Client: A tryptophan on a strand, with arginines close by, stands out at this site on an HNH nuclease domain-containing protein from Sphingomonadales.

The target sequence is: MAGGDPPGPPRCRWSGAAPAEAGYQRHHLIPVALLQRPQMAAMFADLCGEGFVLHRFDLNGLVLPGNERLAWQSGHALHRGPHQAYSDVVAARVEQIRAWHAGAGAADPPAARRVAAMRLRLLQDTLRRALTDRHGAAFWLNRRDPMRLFADRPYLDAAIERLFGE

The starting 80-residue minibinder is: GFRPVFKKLYGKTLDAAVESVINLYPDEEVEKGEVEYIPPNHEDDVALLYAELKNGDMVVAFVLLQDDGTYRAYIVINKK

Predicted starting complex, target first:
């Protein structure tokens, strides 16, 4: 091994997730933790047939700045620590899609699959745009100030409702 | 289309739970396998595992710390 300390043994046989650029963090647009809920896991498994794969970072991921300087420089949303308010809003919208898929889709499973996958992709696109346009820097995913955190939630609700509203 | 199979595995430590999932799949069956360790904050340690198997199956696992101090892996195997 040339130069520096030799690498230690890998932590496991599978590779680690690709690291983000320095100062950035990996963010899943739709929380992968939803797979802990059996009914959610069942929907996402069904949607694999439509090419919707929740765990693929290239399909459900976004790298965001992890400090304020990079967030202001990039215009992207700040990602630093837990973002429970964001996750709750997204989880609520995913649950609406899940309930529709489970109920309405009994009559036409392939159509329900296609529609649910499309709605989830539109949700992802809306979130991606909201987090990466110039105004995203004012949208802090993990503010410790609850007023700031709640101020950002109505924007997300409105954006999501434009995708799925009647 | 894909049909889901659900499994749960156990480990005394995070690494043991992760290895239990990985050891379900010999290297020759795996096209790509990834582990993402979620850094602790004020939340429990977690890991996410993803694999694409050479037979077309996809594996997603989520590892959580339990109240009794052990780790559980919740595994969804989407069989092609």
């Amino acid at each position: 091994m040339a130069g520096g300390d030799p690498p230690g043994p890998p932590r496991c046989r599978w590779s680690g997730a690709a690291p983000a650029e320095a100062g950035y963090q990996r963010h899943h647009l739709i929380p992968v933790a939803l797979l802990q809920r059996p009914q959610m896991a069942a929907m996402f498994a069904d949607l694999c047939g439509e090419g919707f794969v929740l765990h693929r970072f290239d399909l459900n991921g976004l790298v965001l700045p992890g400090n304020e300087r990079l967030a202001w420089q990039s215009g992207h949303a700040l990602h630093r620590g837990p973002h429970q308010a964001y996750s709750d809003v997204v989880a609520a919208r995913v649950e609406q899609i899940r309930a529709w898929h489970a109920g309405a889709g009994a009559a036409d499973p392939p159509a329900a699959r296609r529609v649910a996958a499309m709605r989830l992709r539109l949700l992802q696109d809306t979130l991606r745009r909201a987090l990466t346009d110039r105004h995203g820097a004012a949208f802090w995913l993990n503010r410790r100030d609850p007023m700031r955190l709640f101020a950002d939630r109505p924007y997300l609700d409105a954006a999501i409702e434009r995708l799925f509203g009647e | 289309g894909f049909r889901p199979v659900f499994k749960k595995l156990y480990g005394k430590t995070l690494d043991a739970a992760v290895e239990s999932v990985i050891n379900l799949y010999p290297d020759e069956e795996v096209e790509k396998g990834e582990v993402e360790y979620i850094p602790p904050n004020h939340e429990d340690d977690v890991a996410l595992l993803y694999a694409e198997l050479k037979n077309g199956d996809m594996v997603v696992a989520f590892v959580l710390l339990q109240d009794d101090g052990t780790y559980r892996a919740y595994i969804v195997i989407n069989k092609k």

How do they meet?

Consultant: Every structure and binding effect here is predicted, and none is measured. That tryptophan, target Trp14, lies against binder Ile22, Tyr25, Val35, Leu49 and Ala51. The binder's second strand pairs with the target's backbone at Ser15 and Ala17, while other binder residues cover the target's helical surface from Val32 to Cys48. Each design is compared with the parent sequence, meaning the best one so far.

Client: After A51S and N78F, how well does this binder bind?

Consultant: Better, by prediction, so both mutations carry forward. Binder residue 51 still touches target Trp14. On the fifth strand, Asn78 meets only target Ala45, whereas Phe78 also reaches Leu35 and Cys48. The ring plausibly suits this nonpolar patch, but contacts around target Arg13 also rearrange, and neither mutation can be credited alone.

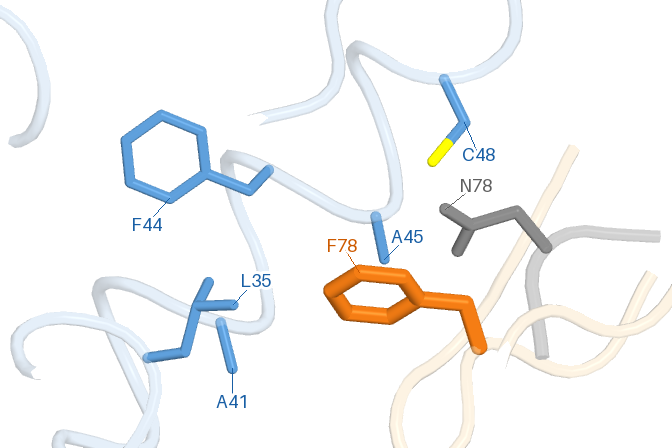
N78F beside target Leu35, Ala45 and Cys48, with the old side chain gray, the new one orange and target residues blue. The close-ups each come from a single predicted structure, whose polar contacts are dashed; the text goes by what most predictions agree on, which may be fewer bonds.

Client: Would S51F be preferred over the parent sequence?

Consultant: No, the parent sequence is predicted to bind far better. Ser51, on the binder's third strand, sits against target Trp14, and with phenylalanine there is no reliable binding arrangement. Alanine and serine both fit, so the space is probably too small for a ring.

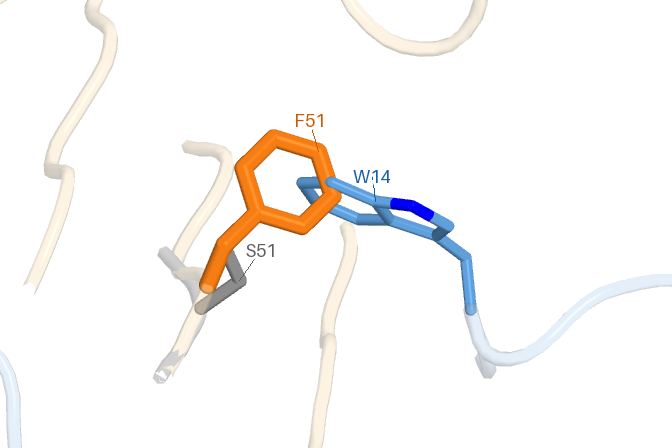
S51F laid onto the parent sequence's pose, beside target Trp14.

Client: Does the design with E34D and E36K hold the target more tightly?

Consultant: Seemingly not; its predicted grip loosens greatly. Both glutamates, on the binder's second strand, touch target Ala17, and Glu36 forms a salt bridge with target Arg26. The variant cannot be placed with confidence. Lysine may repel that arginine, though shortening residue 34 could also matter.

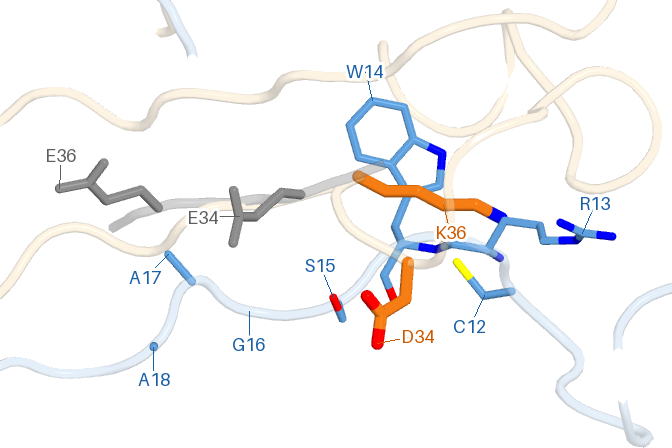
E34D and E36K laid onto the parent sequence's pose, along target Cys12 to Ala18.

Client: How well does it bind after F2I and I22V?

Consultant: Less well, according to the prediction. In the binder's opening loop, Ile2 keeps target Ala45 but loses Cys48. In its helix, Val22 keeps target Trp14, adding Cys12 and a backbone hydrogen bond to Arg13. The binder shifts, losing other contacts with target Arg13 and Trp14. Either mutation could be responsible.

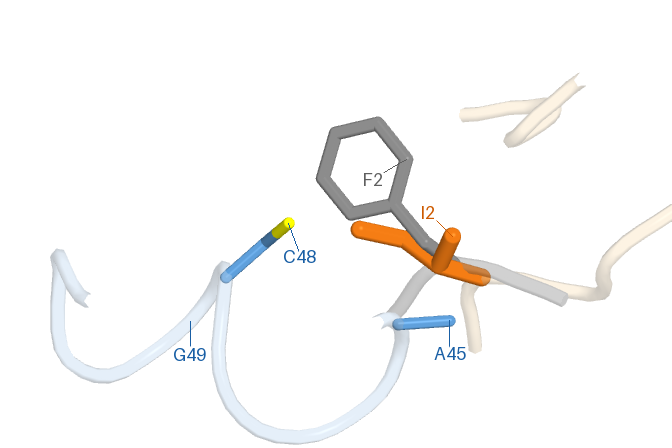
F2I beside target Ala45, Cys48 and Gly49.

Client: Would F2L alone be preferred for engaging the target?

Consultant: No, the parent sequence is expected to bind better. Leucine touches target Ala45 and Cys48 just as phenylalanine does, so the contacts don't explain the difference. Perhaps a flat ring fits this surface better than a branched chain.

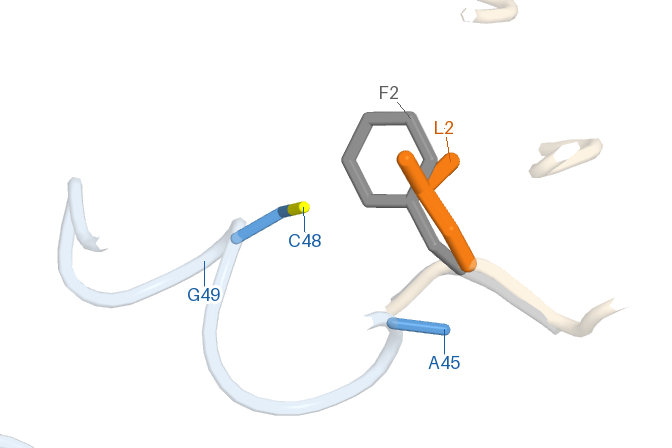
F2L beside target Ala45, Cys48 and Gly49.

Client: Does E34F tighten the hold?

Consultant: Seemingly not; the modelled hold is much weaker. Binder Glu34 rests against target Ala17, while the variant finds no convincing placement. A bulky nonpolar ring may be ill suited to this polar strand edge.

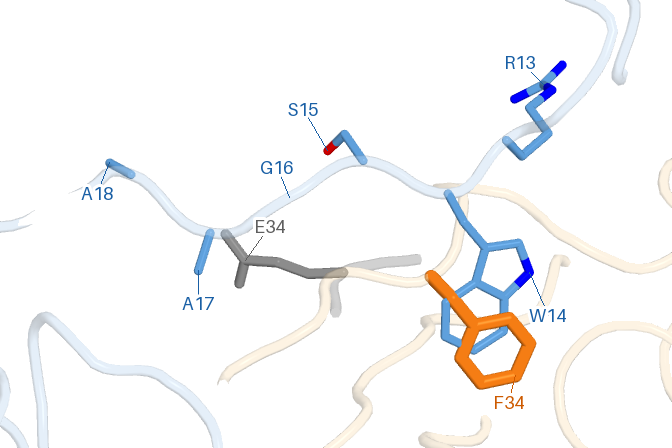
E34F laid onto the parent sequence's pose, along target Arg13 to Ala18.

Client: After E31W, how well does it bind?

Consultant: Probably less well, going by the prediction. Glu31, on the binder's second strand, makes a backbone hydrogen bond to target Arg13. Tryptophan only grazes target Arg11 and Cys12, and the binder sits differently. Added bulk or lost negative charge may unsettle the strand pairing.

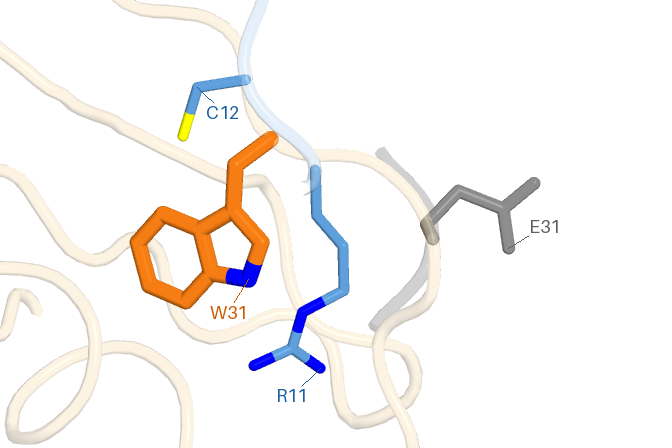
E31W near target Arg11 and Cys12, with the old binder laid onto the new pose.

Client: Would K32E be preferred over the parent sequence?

Consultant: No, computed binding strongly favors the parent sequence. Lys32, on the same strand, merely brushes target Arg13, yet the variant has no dependable pose. Glutamate might seem a natural partner for arginine, and the contacts leave this loss unexplained.

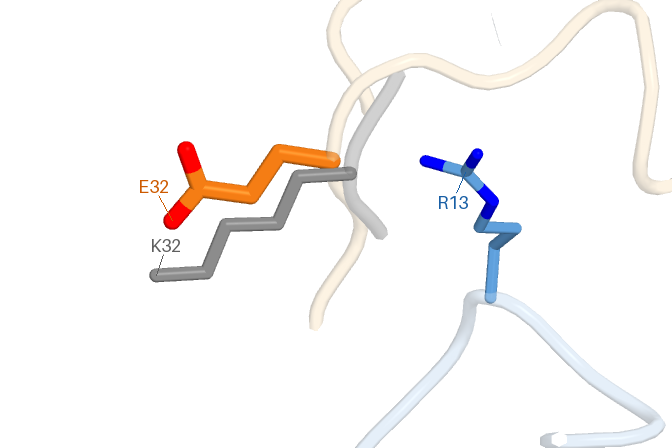
K32E laid onto the parent sequence's pose, near target Arg13.

Client: Does the F6V design hold on more tightly?

Consultant: Seemingly not; its predicted grip is far looser. Phe6, on the binder's first strand, covers target Pro38 and Ala41. With valine, no trustworthy complex emerges, possibly because the shorter side chain cannot reach that nonpolar surface.

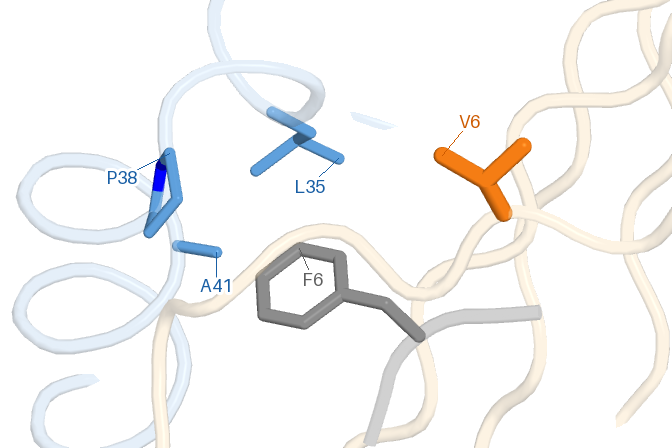
F6V laid onto the parent sequence's pose, near target Leu35, Pro38 and Ala41.

Client: How does binding fare after F2Y?

Consultant: It is predicted to improve, and F2Y joins the parent sequence. Tyrosine keeps the contacts with target Ala45 and Cys48, while binder Ile22 gains one with target Arg11. Taken with the leucine and isoleucine designs, this suggests an aromatic preference, although no contact explains the hydroxyl's benefit.

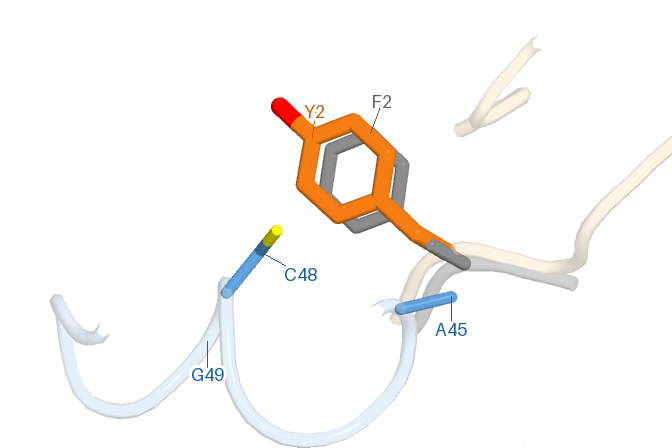
F2Y beside target Ala45, Cys48 and Gly49.

Client: Would M58S be the preferred design?

Consultant: No, the parent sequence is expected to bind far better. Met58, on the binder's fourth strand, spans target Cys48 and His55, whereas serine hardly reaches His55. Trading a long nonpolar chain for a short polar one probably leaves a gap.

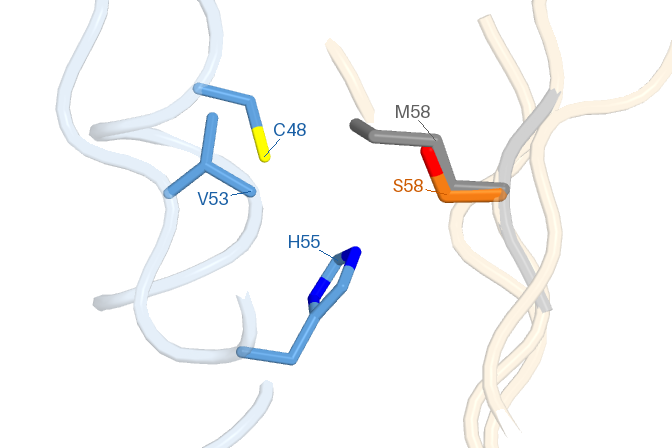
M58S near target Cys48, Val53 and His55.

Client: Does E36H give a firmer grip?

Consultant: Seemingly not; the computed grip weakens sharply. Binder Glu36 touches target Ala17 and pairs with Arg26, while histidine leaves the binder's placement uncertain. Neither mostly neutral histidine nor the earlier lysine can replace that salt bridge, which suggests the negative charge matters.

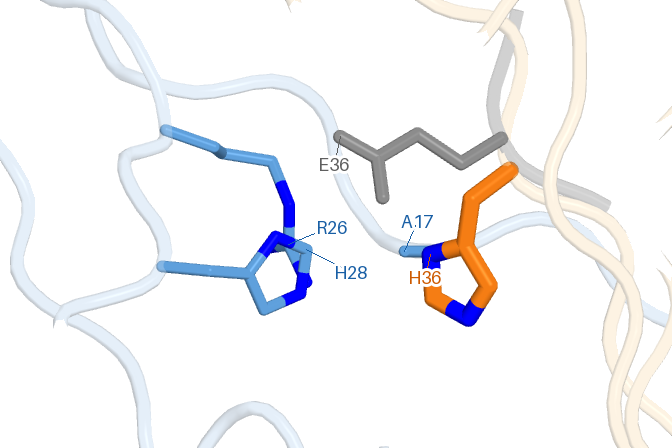
E36H near target Ala17, Arg26 and His28.

Client: With Tyr2 now in the binder, how well does an E31W design bind?

Consultant: Far less well than the parent sequence, by prediction. Here binder Glu31 only skims target Arg13, yet tryptophan leaves no credible pose. So light a contact doesn't explain the size of the loss, but the mutation is unfavorable in both backgrounds.

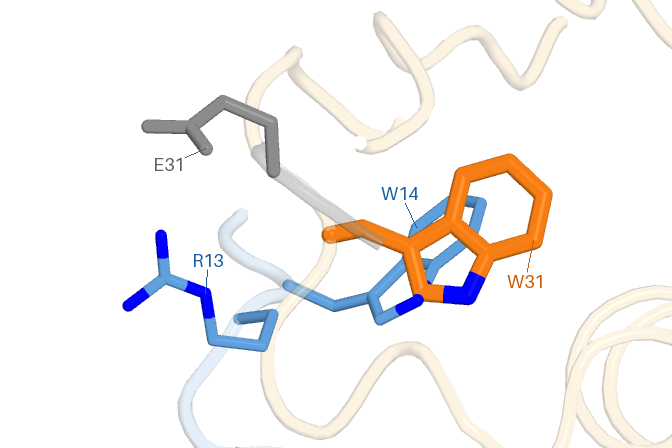
E31W laid onto the parent sequence's pose, near target Arg13 and Trp14.

Client: Would Y50T be preferred for engaging the target?

Consultant: Yes, it is predicted to bind better, and it carries forward. Tyr50, on the binder's third strand, lies against target His55 and hydrogen-bonds to His28. Threonine keeps only the His55 contact. Its compact, strand-favoring shape may outweigh the lost bond, though the contacts alone don't show why.

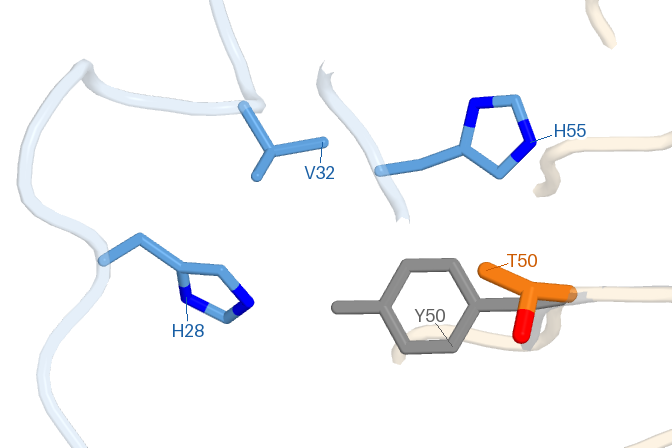
Y50T near target His28, Val32 and His55.

Client: Does the E19M design hold the target more tightly?

Consultant: Seemingly not; its modelled grip loosens. Glu19, in the binder's helix, forms a salt bridge with target Arg11, while methionine makes no lasting contact. The pose shifts, and binder Ile22 also loses that arginine. The charge pairing probably helps position the helix.

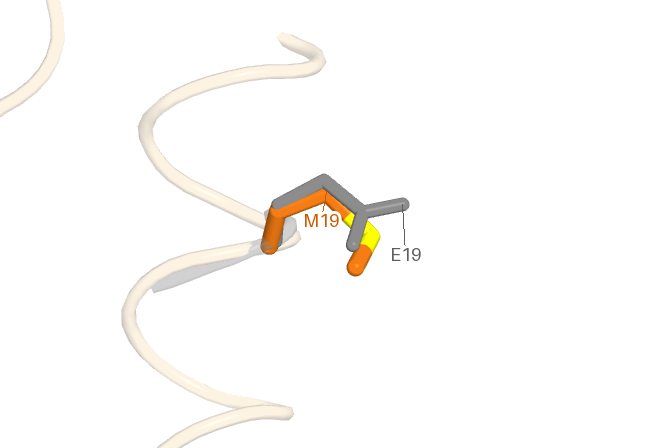
E19M with the old binder laid onto the new pose and no target residue close enough to draw.

Client: After Y74N, how well does this binder bind?

Consultant: Better, by prediction, so the mutation stays. Tyr74, on the binder's fifth strand, scarcely meets target Gln36, whereas asparagine hydrogen-bonds to it. Binder Asp45 also gains a hydrogen bond to that glutamine, though binder Phe78 loses target Phe44. The smaller amide plausibly lets these polar groups come together.

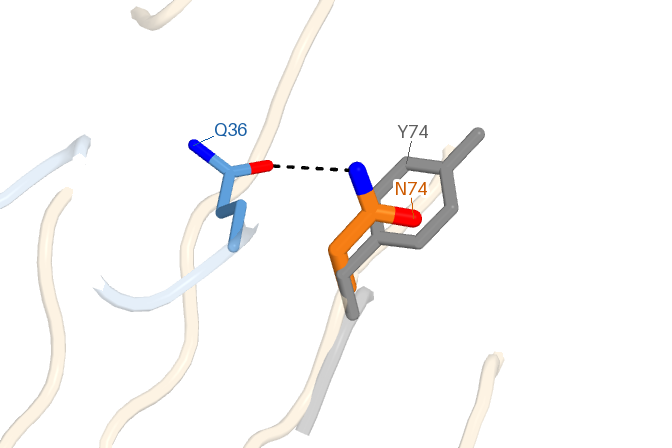
Y74N beside target Gln36.

Client: Which design ranks highest overall?

Consultant: The one combining F2Y, Y50T, A51S, Y74N and N78F. It is predicted to bind far better than the start, with a confidently modelled interface.

Its sequence is: GYRPVFKKLYGKTLDAAVESVINLYPDEEVEKGEVEYIPPNHEDDVALLTSELKNGDMVVAFVLLQDDGTYRANIVIFKK

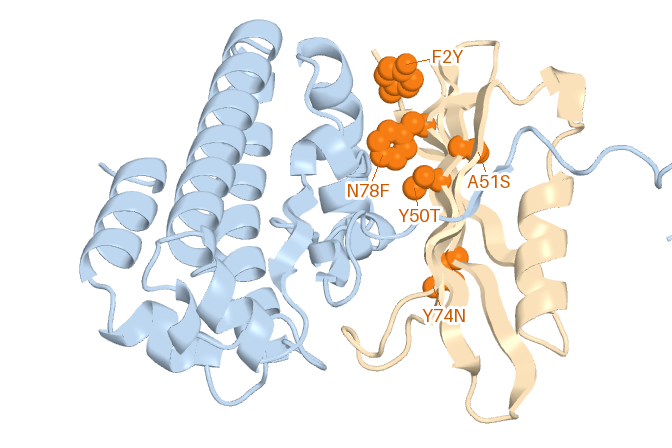
The whole final complex, with the target pale blue, the binder pale orange and side chains that differ from the start as orange spheres.

Client: What does this target want from a binder?

Consultant: The predictions favor nonpolar cover for the target's helical surface: aromatic rings at binder positions 2 and 6, and methionine at 58. Binder Phe78, Val60 and Phe62 extend that cover, though their separate contributions are untested. They also favor compact threonine at binder position 50 against target His55, a small residue at 51 against target Trp14, and asparagine at 74 for target Gln36.

Along the strand edge, the favored design pairs its Gly33 and Val35 with the target's backbone and keeps glutamate at 36 for target Arg26. Glutamate is also preferred to methionine at binder position 19, although binder Asp27 supplies the salt bridge to target Arg11 in the final complex. The predictions argue against bulky rings at binder positions 31, 34 and 51, reversing the charge at 32, removing the acid at 36, and shrinking the side chains at 2, 6 or 58.